A serine at the start of a helix, directly after an aspartate, is the landmark of this site. The target is an acyl carrier protein from Mycobacteriaceae, and in such proteins this motif typically holds the phosphopantetheine arm. The binder is an antibody Fv, made of a heavy (VH) and a light (VL) variable domain.

Target sequence: MTSFPAVSQAVLSILRDDLNVDVTRVTPDARLVDDVGMDSVAFAVGMVAIEERLGVSLSEEELLTCETVGELQAAIAAKSTDE

Starting design: VH: QVQLVQSGAEVKKPGSSVKVSCKASGGTSDVYVIGWVRQAPGQGLEWVGSVLPVIDKTNYARKFQGRVTITADKSSNIAYMELTSLRFEDTAVYYCARRDSPFLKLRLDGDSGAFAVWGQGTTVTVSS VL: QSALTQPPSASGSPGQSVTISCTGTYNDIRFTYYFSWYQQHAGKVPKLMIFEDSKRASGVPDRFSGSKSGNTASLTVSGLQAEDEADYYCSSYRSFFSPVVFGGGTKLTVL

This is the structural model for those sequences.
Amino acid sequence: MTSFPAVSQAVLSILRDDLNVDVTRVTPDARLVDDVGMDSVAFAVGMVAIEERLGVSLSEEELLTCETVGELQAAIAAKSTDE
Amino acid sequence: QVQLVQSGAEVKKPGSSVKVSCKASGGTSDVYVIGWVRQAPGQGLEWVGSVLPVIDKTNYARKFQGRVTITADKSSNIAYMELTSLRFEDTAVYYCARRDSPFLKLRLDGDSGAFAVWGQGTTVTVSS
Amino acid sequence: QSALTQPPSASGSPGQSVTISCTGTYNDIRFTYYFSWYQQHAGKVPKLMIFEDSKRASGVPDRFSGSKSGNTASLTVSGLQAEDEADYYCSSYRSFFSPVVFGGGTKLTVL
Repeated sequence: MTSFPAVSQAVLSILRDDLNVDVTRVTPDARLVDDVGMDSVAFAVGMVAIEERLGVSLSEEELLTCETVGELQAAIAAKSTDE
Repeated sequence: QVQLVQSGAEVKKPGSSVKVSCKASGGTSDVYVIGWVRQAPGQGLEWVGSVLPVIDKTNYARKFQGRVTITADKSSNIAYMELTSLRFEDTAVYYCARRDSPFLKLRLDGDSGAFAVWGQGTTVTVSS
Repeated sequence: QSALTQPPSASGSPGQSVTISCTGTYNDIRFTYYFSWYQQHAGKVPKLMIFEDSKRASGVPDRFSGSKSGNTASLTVSGLQAEDEADYYCSSYRSFFSPVVFGGGTKLTVL
């Protein structure tokens, strides 16, 4: 999973499958805390899922500076395409 | 303050199994990791594996894969490590240690991200 | 990181500074690796001293400092005191749930 479209779909799958988020109306502008409703449990679970499913890890600082779904997708894509 | 209290010392024969418990008290967070670290006499620290109880997920060092099972009972705040097919070289002190989630209150606070709280250790002796 | 290399021993006189190194063998750009340091006095449980490369754990004196350059972490103990005599272990991790690796340990002697 090295392309941005594939990363974008994988992130939505994590939200839906691991975090039980209704993703049918989630857009890149959706805010992780205020719109998606992520709390500390969701961030911890999401971090584990990102590493397991996508083979990359974000630092705690990197993850918490993402305000929106789109920012999270971009942060993960940056790690997936850099060799 | 979180405290970790482990079960008492065990003496076992080769080929048998041991199960060590680790009870947490005083903590308020639901998101934490319990890791198991052993130390053979005169040797260094060696990570055995960890459990994330909130989703009942485990991670094991490759050396122990197939012989170790780590579990957690969230309702009692007890974690367990079971090691099977014991060998003489499994003689060690087995520690549990706790690492809180770095996402508590959605801030990077405290000693999160490392094993800040340790149990007193459980001596497991494998002898004939 | 699959292995962490520490010198087996280090020493210094009271008041001096001592630096203990910890070198990893692998750096994958897909991951950010963090280092932590643990102190263990003889017969005692390990105590967290440094986490996230350079952050001091609660209650740890500021004469203990940590740093990282590439795959090498360093623990510096300044103003060395007799009670600093202990074993010191580095550890590497990617996240709070990732696999953890410990170095072989460094016995620090205060002469």

Every structure and binding outcome described here comes from computational prediction, and none has been measured. Numbering runs sequentially along each chain and follows no antibody scheme. Binder residues carry the prefix VH or VL, and residues without a prefix belong to the target.

The serine, S40, begins a helix that presents V41, F43, A44, V45, M47 and V48, followed by the acidic E51 and E52. A loop from G55 to S59 leads to a second helix bearing E60, E61, E62, L63 and L64. Each trial is compared with the working design, the best found so far, which is initially the starting design.

## Trial 1: VH F103W and VL R30S

With VH F103W/VL R30S, predicted affinity falls sharply. In the working design, VH F103 of CDR-H3 lies between the two helices, against S40, F43, A44, M47, E60, L63 and L64. VL R30 of CDR-L1 rests on V56 and makes a backbone-to-backbone hydrogen bond with S57.

The variant has no reliable modelled pose. Tryptophan may be too large for the space between the helices, and serine may be too short to cover V56, but the paired change cannot separate these possibilities.

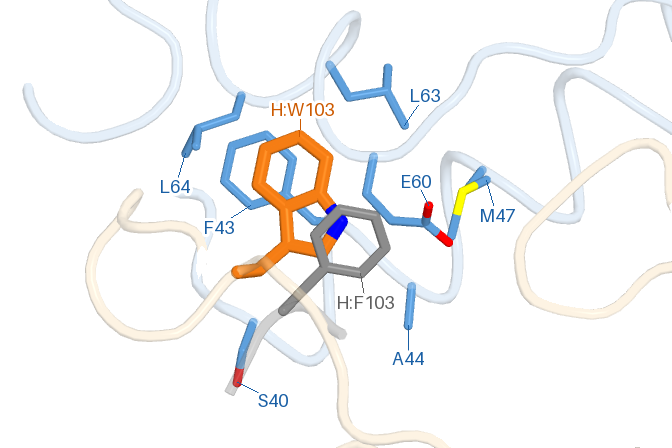
VH F103W is shown with the old side chain in gray, the new one in orange and target residues, including F43, M47, L63 and L64, in blue. In every panel, a dashed line is a polar contact in that particular model; only those that persist from model to model count as bonds in the text.

## Trial 2: VH I55F and VH P102N

The pair VH I55F/P102N ranks far lower. VH I55 in CDR-H2 originally touches V45, while VH P102 lies against E60, and the model cannot place the variant with confidence. Phenylalanine adds bulk at a small hydrophobic contact, and removing proline may loosen CDR-H3 right beside VH F103. Either could account for the loss.

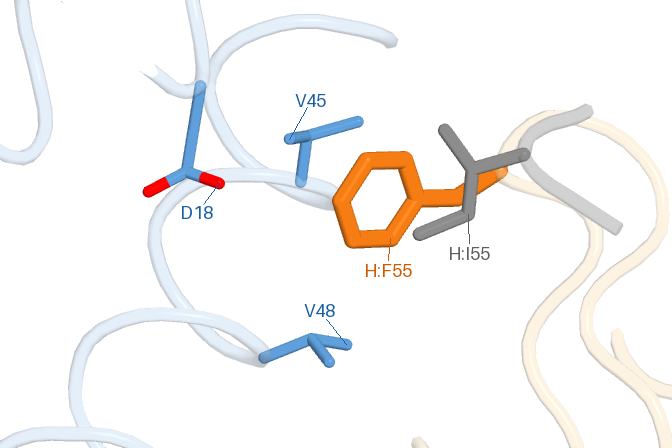
VH I55F is shown near target residues D18, V45 and V48.

## Trial 3: VL F31D

Substituting VL F31D lowers predicted affinity. The phenylalanine of CDR-L1 covers G55 and V56 in the target loop, whereas the aspartate variant has no dependable placement. A short, charged side chain offers little to this nonpolar patch, and nearby E51 may repel it.

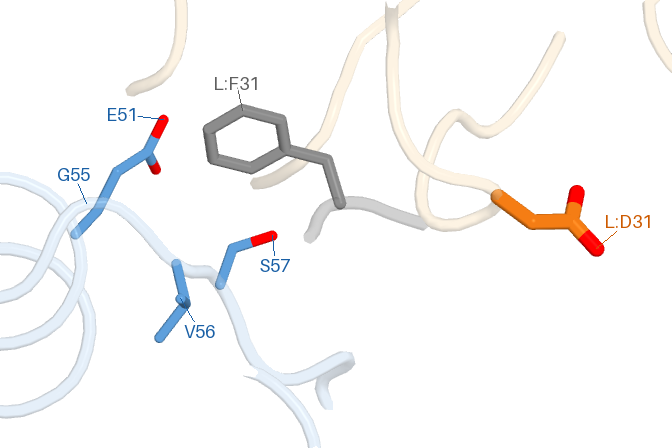
VL F31D, laid onto the earlier design's pose, is shown with E51, G55, V56 and S57.

## Trial 4: VH F103M

VH F103M ranks lower than the working design. Methionine keeps the hydrophobic character suited to F43, M47, L63 and L64, yet the binding geometry becomes uncertain. This suggests that hydrophobicity alone is insufficient, and that the flat, rigid ring fills the space in a way a flexible chain does not.

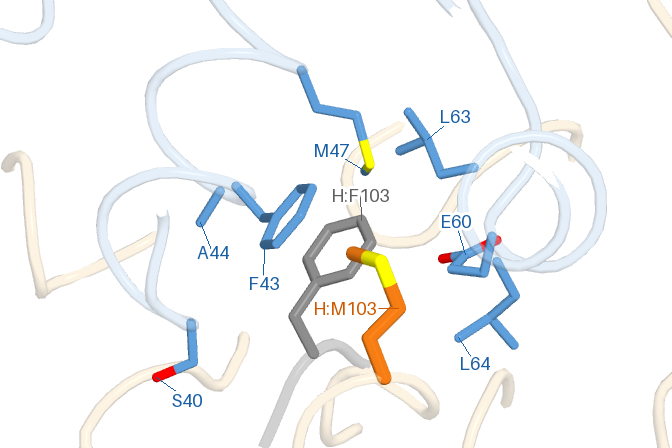
VH F103M is shown among target residues that include F43, A44, M47 and L63.

## Trial 5: VL R30A

Predicted affinity also falls with VL R30A, and no clear pose emerges. Alanine could in principle keep the backbone hydrogen bond to S57, so the loss points to the arginine side chain. Its contact with V56, or its positive charge near an acidic target, may help hold CDR-L1 in place.

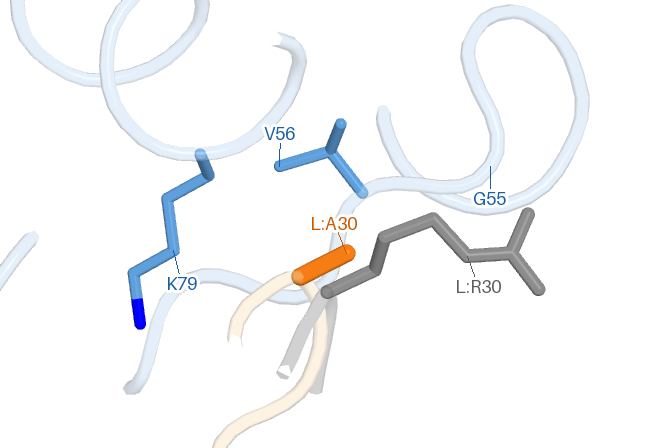
VL R30A is shown with G55, V56 and K79.

## Trial 6: VH F103G

VH F103G brings a large drop in predicted affinity. Glycine removes the whole side chain that bridged the two helices, and the model no longer settles on a pose. An unfilled hydrophobic pocket is the likely cost, perhaps compounded by a more flexible CDR-H3.

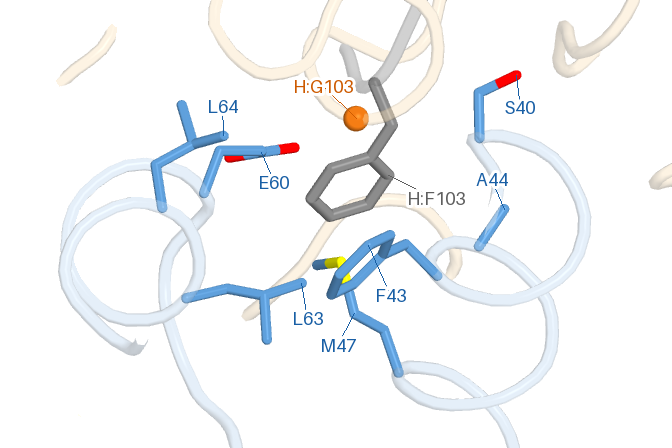
VH F103G is shown facing target residues that include S40, F43, M47 and L64.

## Trial 7: VL F31H

With VL F31H, the ranking is essentially unchanged. Histidine gives up the contacts with G55 and V56 and forms a hydrogen bond to S57, apparently an even trade. Taken with the aspartate result, this suggests that the position accepts some polarity if it comes on a ring of similar size. The working design keeps phenylalanine.

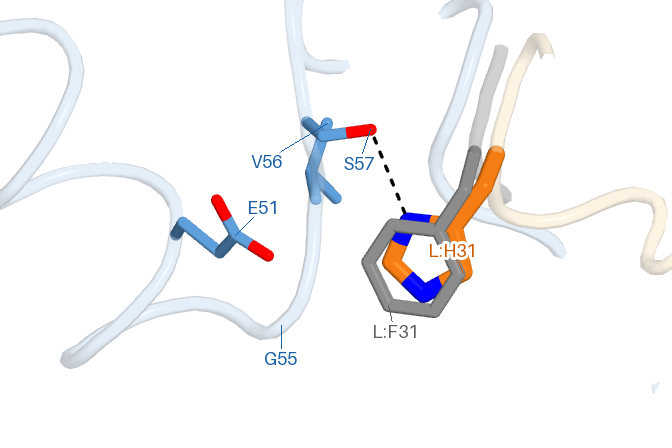
VL F31H is shown beside E51, G55, V56 and S57.

## Trial 8: VH F103Q

The VH F103Q variant ranks much lower, and its placement is unreliable. Glutamine is about as long as methionine, but it would put a polar amide among the mostly nonpolar neighbors of the original ring. Methionine, glycine and glutamine all fall short of phenylalanine, with methionine losing least, so both shape and hydrophobicity appear to matter.

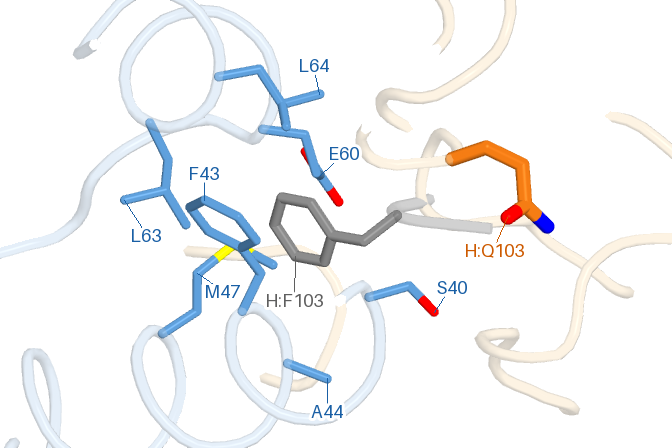
VH F103Q is shown with surrounding target residues, including F43, M47, E60 and L63.

## Trial 9: VL F96R

Predicted affinity falls steeply on making VL F96R. This CDR-L3 phenylalanine lies against A44 and M47, and the arginine variant yields no trustworthy pose. Although E60 is nearby, the immediate contacts are nonpolar, and burying a charged group against them is probably costly. A target's overall acidity is a poor guide to what each position needs.

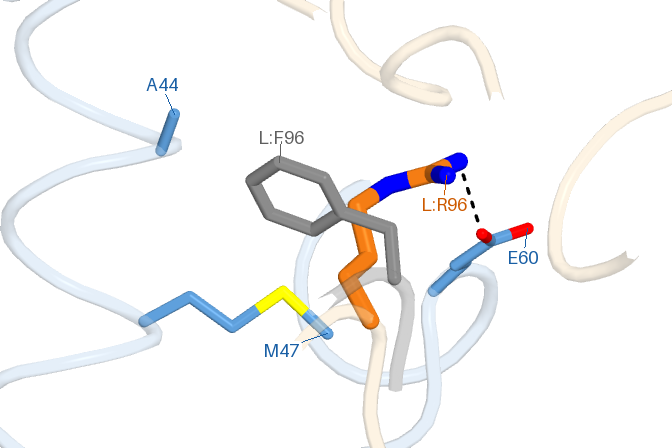
VL F96R is shown with A44, M47 and E60.

## Trial 10: VH V31M

VH V31M ranks lower. The valine in CDR-H1 meets V41 near the start of the first helix, and with methionine the pose is left in doubt. Both residues are hydrophobic, so the longer chain may crowd a spot that suits a compact one.

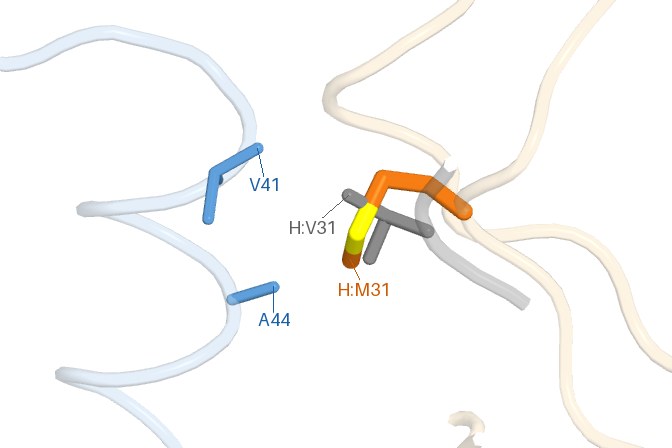
VH V31M is shown next to V41 and A44.

## Trial 11: VL Y34L

With VL Y34L, predicted affinity rises. The tyrosine at the end of CDR-L1 lay against S59 and formed a hydrogen bond with it, whereas leucine only grazes S59 and E60. Meanwhile VL T32 gains a hydrogen bond to E62.

The smaller side chain may let CDR-L1 settle into a better position, so that one hydrogen bond is given up and a neighbor makes another. VL Y34L enters the working design.

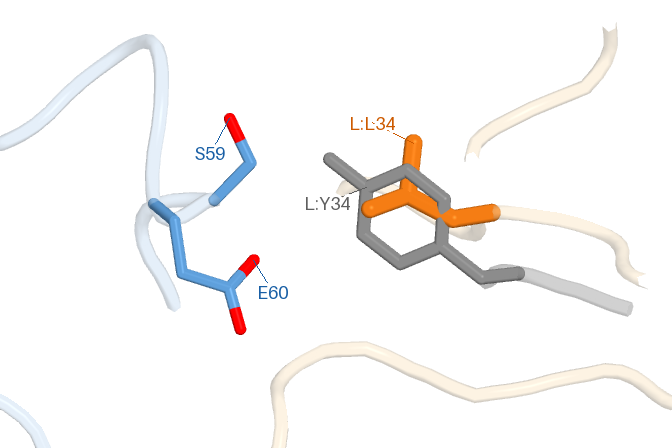
VL Y34L is shown beside S59 and E60.

## Trial 12: VH I55P and VL R30S

The combination VH I55P/VL R30S ranks far below the working design, with no well-defined pose. Proline replaces the isoleucine that touches V45 and may distort CDR-H2. Serine again removes the long side chain over V56, although it could retain the backbone bond to S57. The earlier alanine result makes the loss of arginine a plausible contributor, but neither substitution here is tested alone.

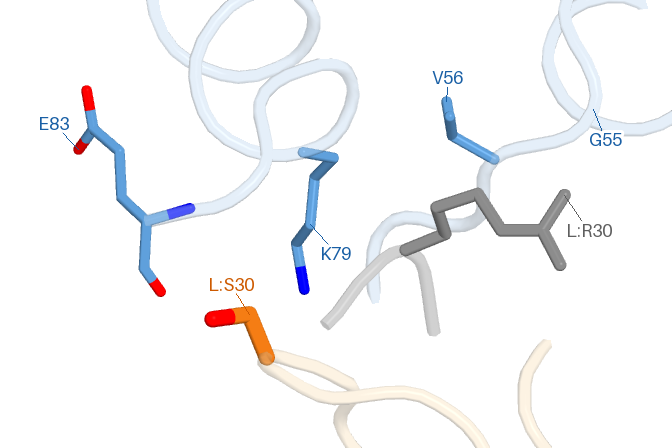
VL R30S, laid onto the earlier design's pose, is shown with G55, V56, K79 and E83.

## Trial 13: VL S95H

VL S95H raises predicted affinity. The serine in CDR-L3 touched only M47, while histidine contacts both M47 and V48 and forms a hydrogen bond to E51. VL F31 also comes into contact with E51.

Here the hydrophobic face of the helix meets its acidic end. Histidine seems suited to that boundary, since its ring can lie on nonpolar atoms while a ring nitrogen bonds to the carboxylate. The substitution is carried forward.

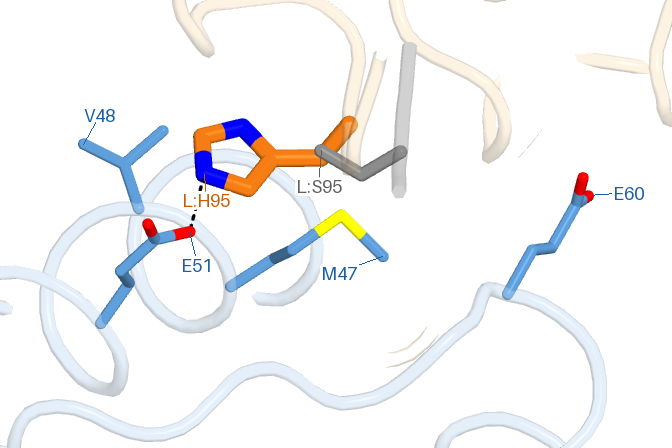
VL S95H is shown with M47, V48, E51 and E60.

## Trial 14: VH L52I and VL T32G

For VH L52I/VL T32G, predicted affinity falls a long way. Leucine and isoleucine at VH position 52 both make only marginal contact with V48. VL T32, however, lay against S59, made a backbone hydrogen bond to S57 and formed hydrogen bonds with E62 and K79. Glycine retains only a faint contact with K79.

The rest of the interface shifts. VH V31 gains S40, VL F96 gains E60, and VH K57 moves its packing from E52 to V48, while VL F31 and VL R94 no longer rest against E51. The lost threonine network is the more evident explanation, though the pairing leaves it unproven.

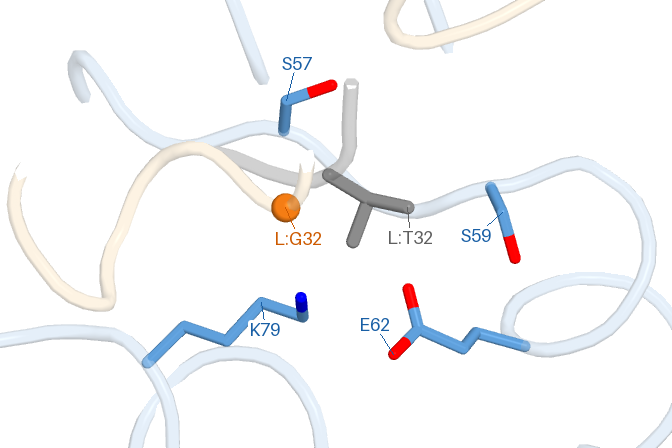
VL T32G is shown with S57, S59, E62 and K79.

## Trial 15: VL F31W

VL F31W ranks lower. Phenylalanine now contacts E51, G55 and V56, whereas tryptophan lies against V56 and S57. VL T32 loses its backbone hydrogen bond to S57, and VL R94 loses its packing against E51.

The larger ring appears to displace its neighbors. Together with the aspartate and histidine variants, this suggests a preference for a single uncharged ring.

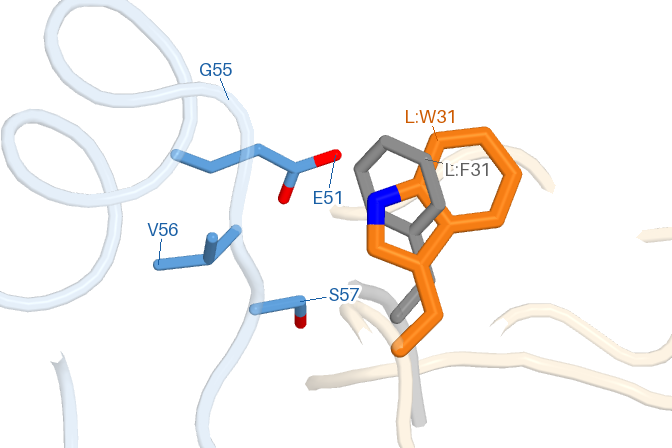
VL F31W is shown near E51, G55, V56 and S57.

## Trial 16: VL E52N and VL F96L

Predicted affinity rises with VL E52N/F96L. VL E52 in CDR-L2 placed a negative charge near E60, and asparagine removes that charge without making a lasting contact of its own. VL F96, which by now touches only A44, gives way to a leucine that lies against M47 and E60 and makes a backbone hydrogen bond to E60.

Elsewhere, VH V31 gains S40, VH V54 gains V41, and VH K57 shifts its packing from E52 to V48. The contacts of VH I55 with V45 and of VL F31 with E51 disappear. Reduced repulsion and a better fit for leucine, which unlike arginine keeps the position nonpolar, are both plausible reasons. Their shares are unknown, and both substitutions join the working design.

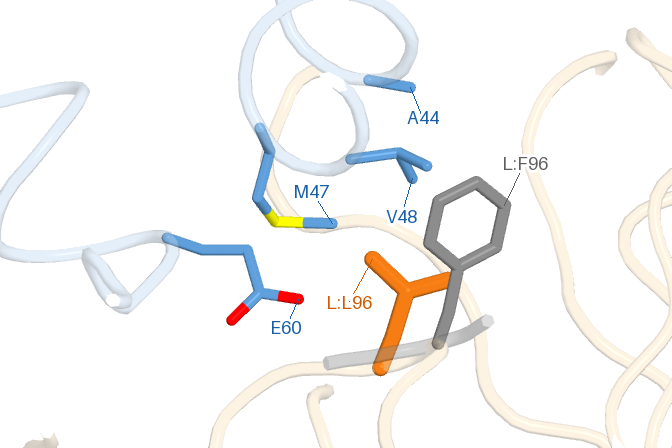
VL F96L is shown with A44, M47, V48 and E60.

## Trial 17: VL T32W

The VL T32W variant ranks far lower. Threonine made a backbone hydrogen bond to S57, bonded to E62 and K79, and lay against E62. Tryptophan keeps no consistent contact with the target, and VL I29 also loses touch with T81.

This time the position is changed alone. The result, consistent with the glycine pairing, suggests that this polar corner needs a small side chain able to form hydrogen bonds.

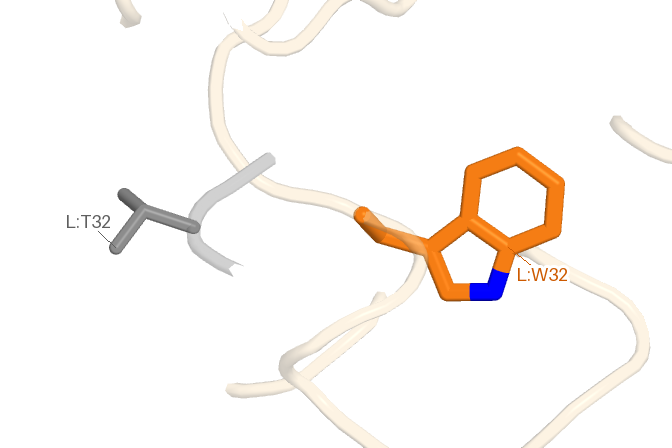
VL T32W is shown with the old binder laid onto the new pose, and no target residue is close enough to be drawn.

## Trial 18: VH L104N

VH L104N ranks higher and is kept. The leucine, next to VH F103 in CDR-H3, had no stable contact with the target, and asparagine only brushes S40. VH V31 exchanges its contact with V41 for one with A44. These small changes do not clearly explain the gain, although a polar residue may suit this edge of the interface better than an unengaged leucine.

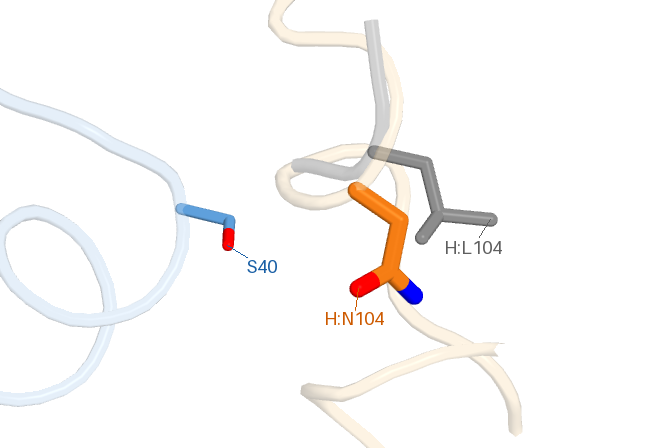
VH L104N is shown near S40.

## The resulting design

The best design overall carries VH L104N and VL Y34L/E52N/S95H/F96L. It ranks far higher than the starting design, and its interface is predicted with confidence.

Final design: VH: QVQLVQSGAEVKKPGSSVKVSCKASGGTSDVYVIGWVRQAPGQGLEWVGSVLPVIDKTNYARKFQGRVTITADKSSNIAYMELTSLRFEDTAVYYCARRDSPFNKLRLDGDSGAFAVWGQGTTVTVSS VL: QSALTQPPSASGSPGQSVTISCTGTYNDIRFTYLFSWYQQHAGKVPKLMIFNDSKRASGVPDRFSGSKSGNTASLTVSGLQAEDEADYYCSSYRHLFSPVVFGGGTKLTVL

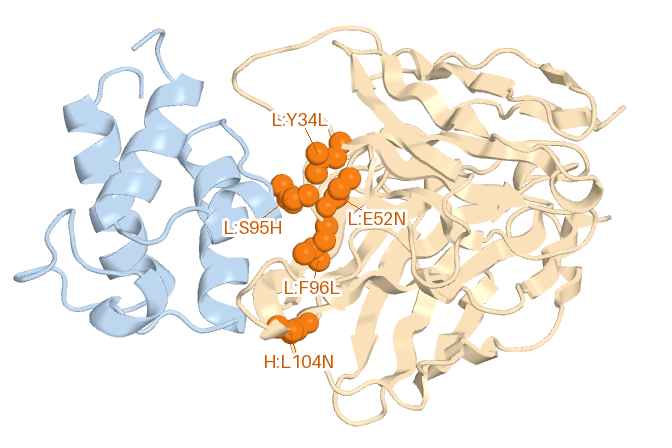
The whole final complex is shown with the target in pale blue, the binder in pale orange and the side chains that differ from the start as orange spheres.

## What the target wants

The predictions favor a phenylalanine at VH 103, set between the helices against F43, A44, M47, L63 and L64. Modest nonpolar side chains surround it: VH V31 at S40 and A44, VH V54 at V41, VH I55 at V48, VH P102 and VH L108 at L64, VH L106 at F43, and VL L96 at M47 and E60. Several of these are supported by modelled contacts alone.

Along the target loop, the favored residues are arginine at VL 30, phenylalanine or histidine at VL 31, and threonine at VL 32 to reach E62 and K79. Leucine is preferred to tyrosine at VL 34. At the acidic end of the first helix, VL H95 bonds to E51 while covering M47, and VL R94 and VH K57 form salt bridges with E51 and E52 respectively. The model also favors asparagine over leucine at VH 104.

The predictions argue against a smaller, more flexible or polar residue at VH 103, against extra bulk at VH 31, VL 31 or VL 32, and against shortening VL R30. They also disfavor aspartate at VL 31, arginine at VL 96 and, less certainly, an acidic residue facing E60.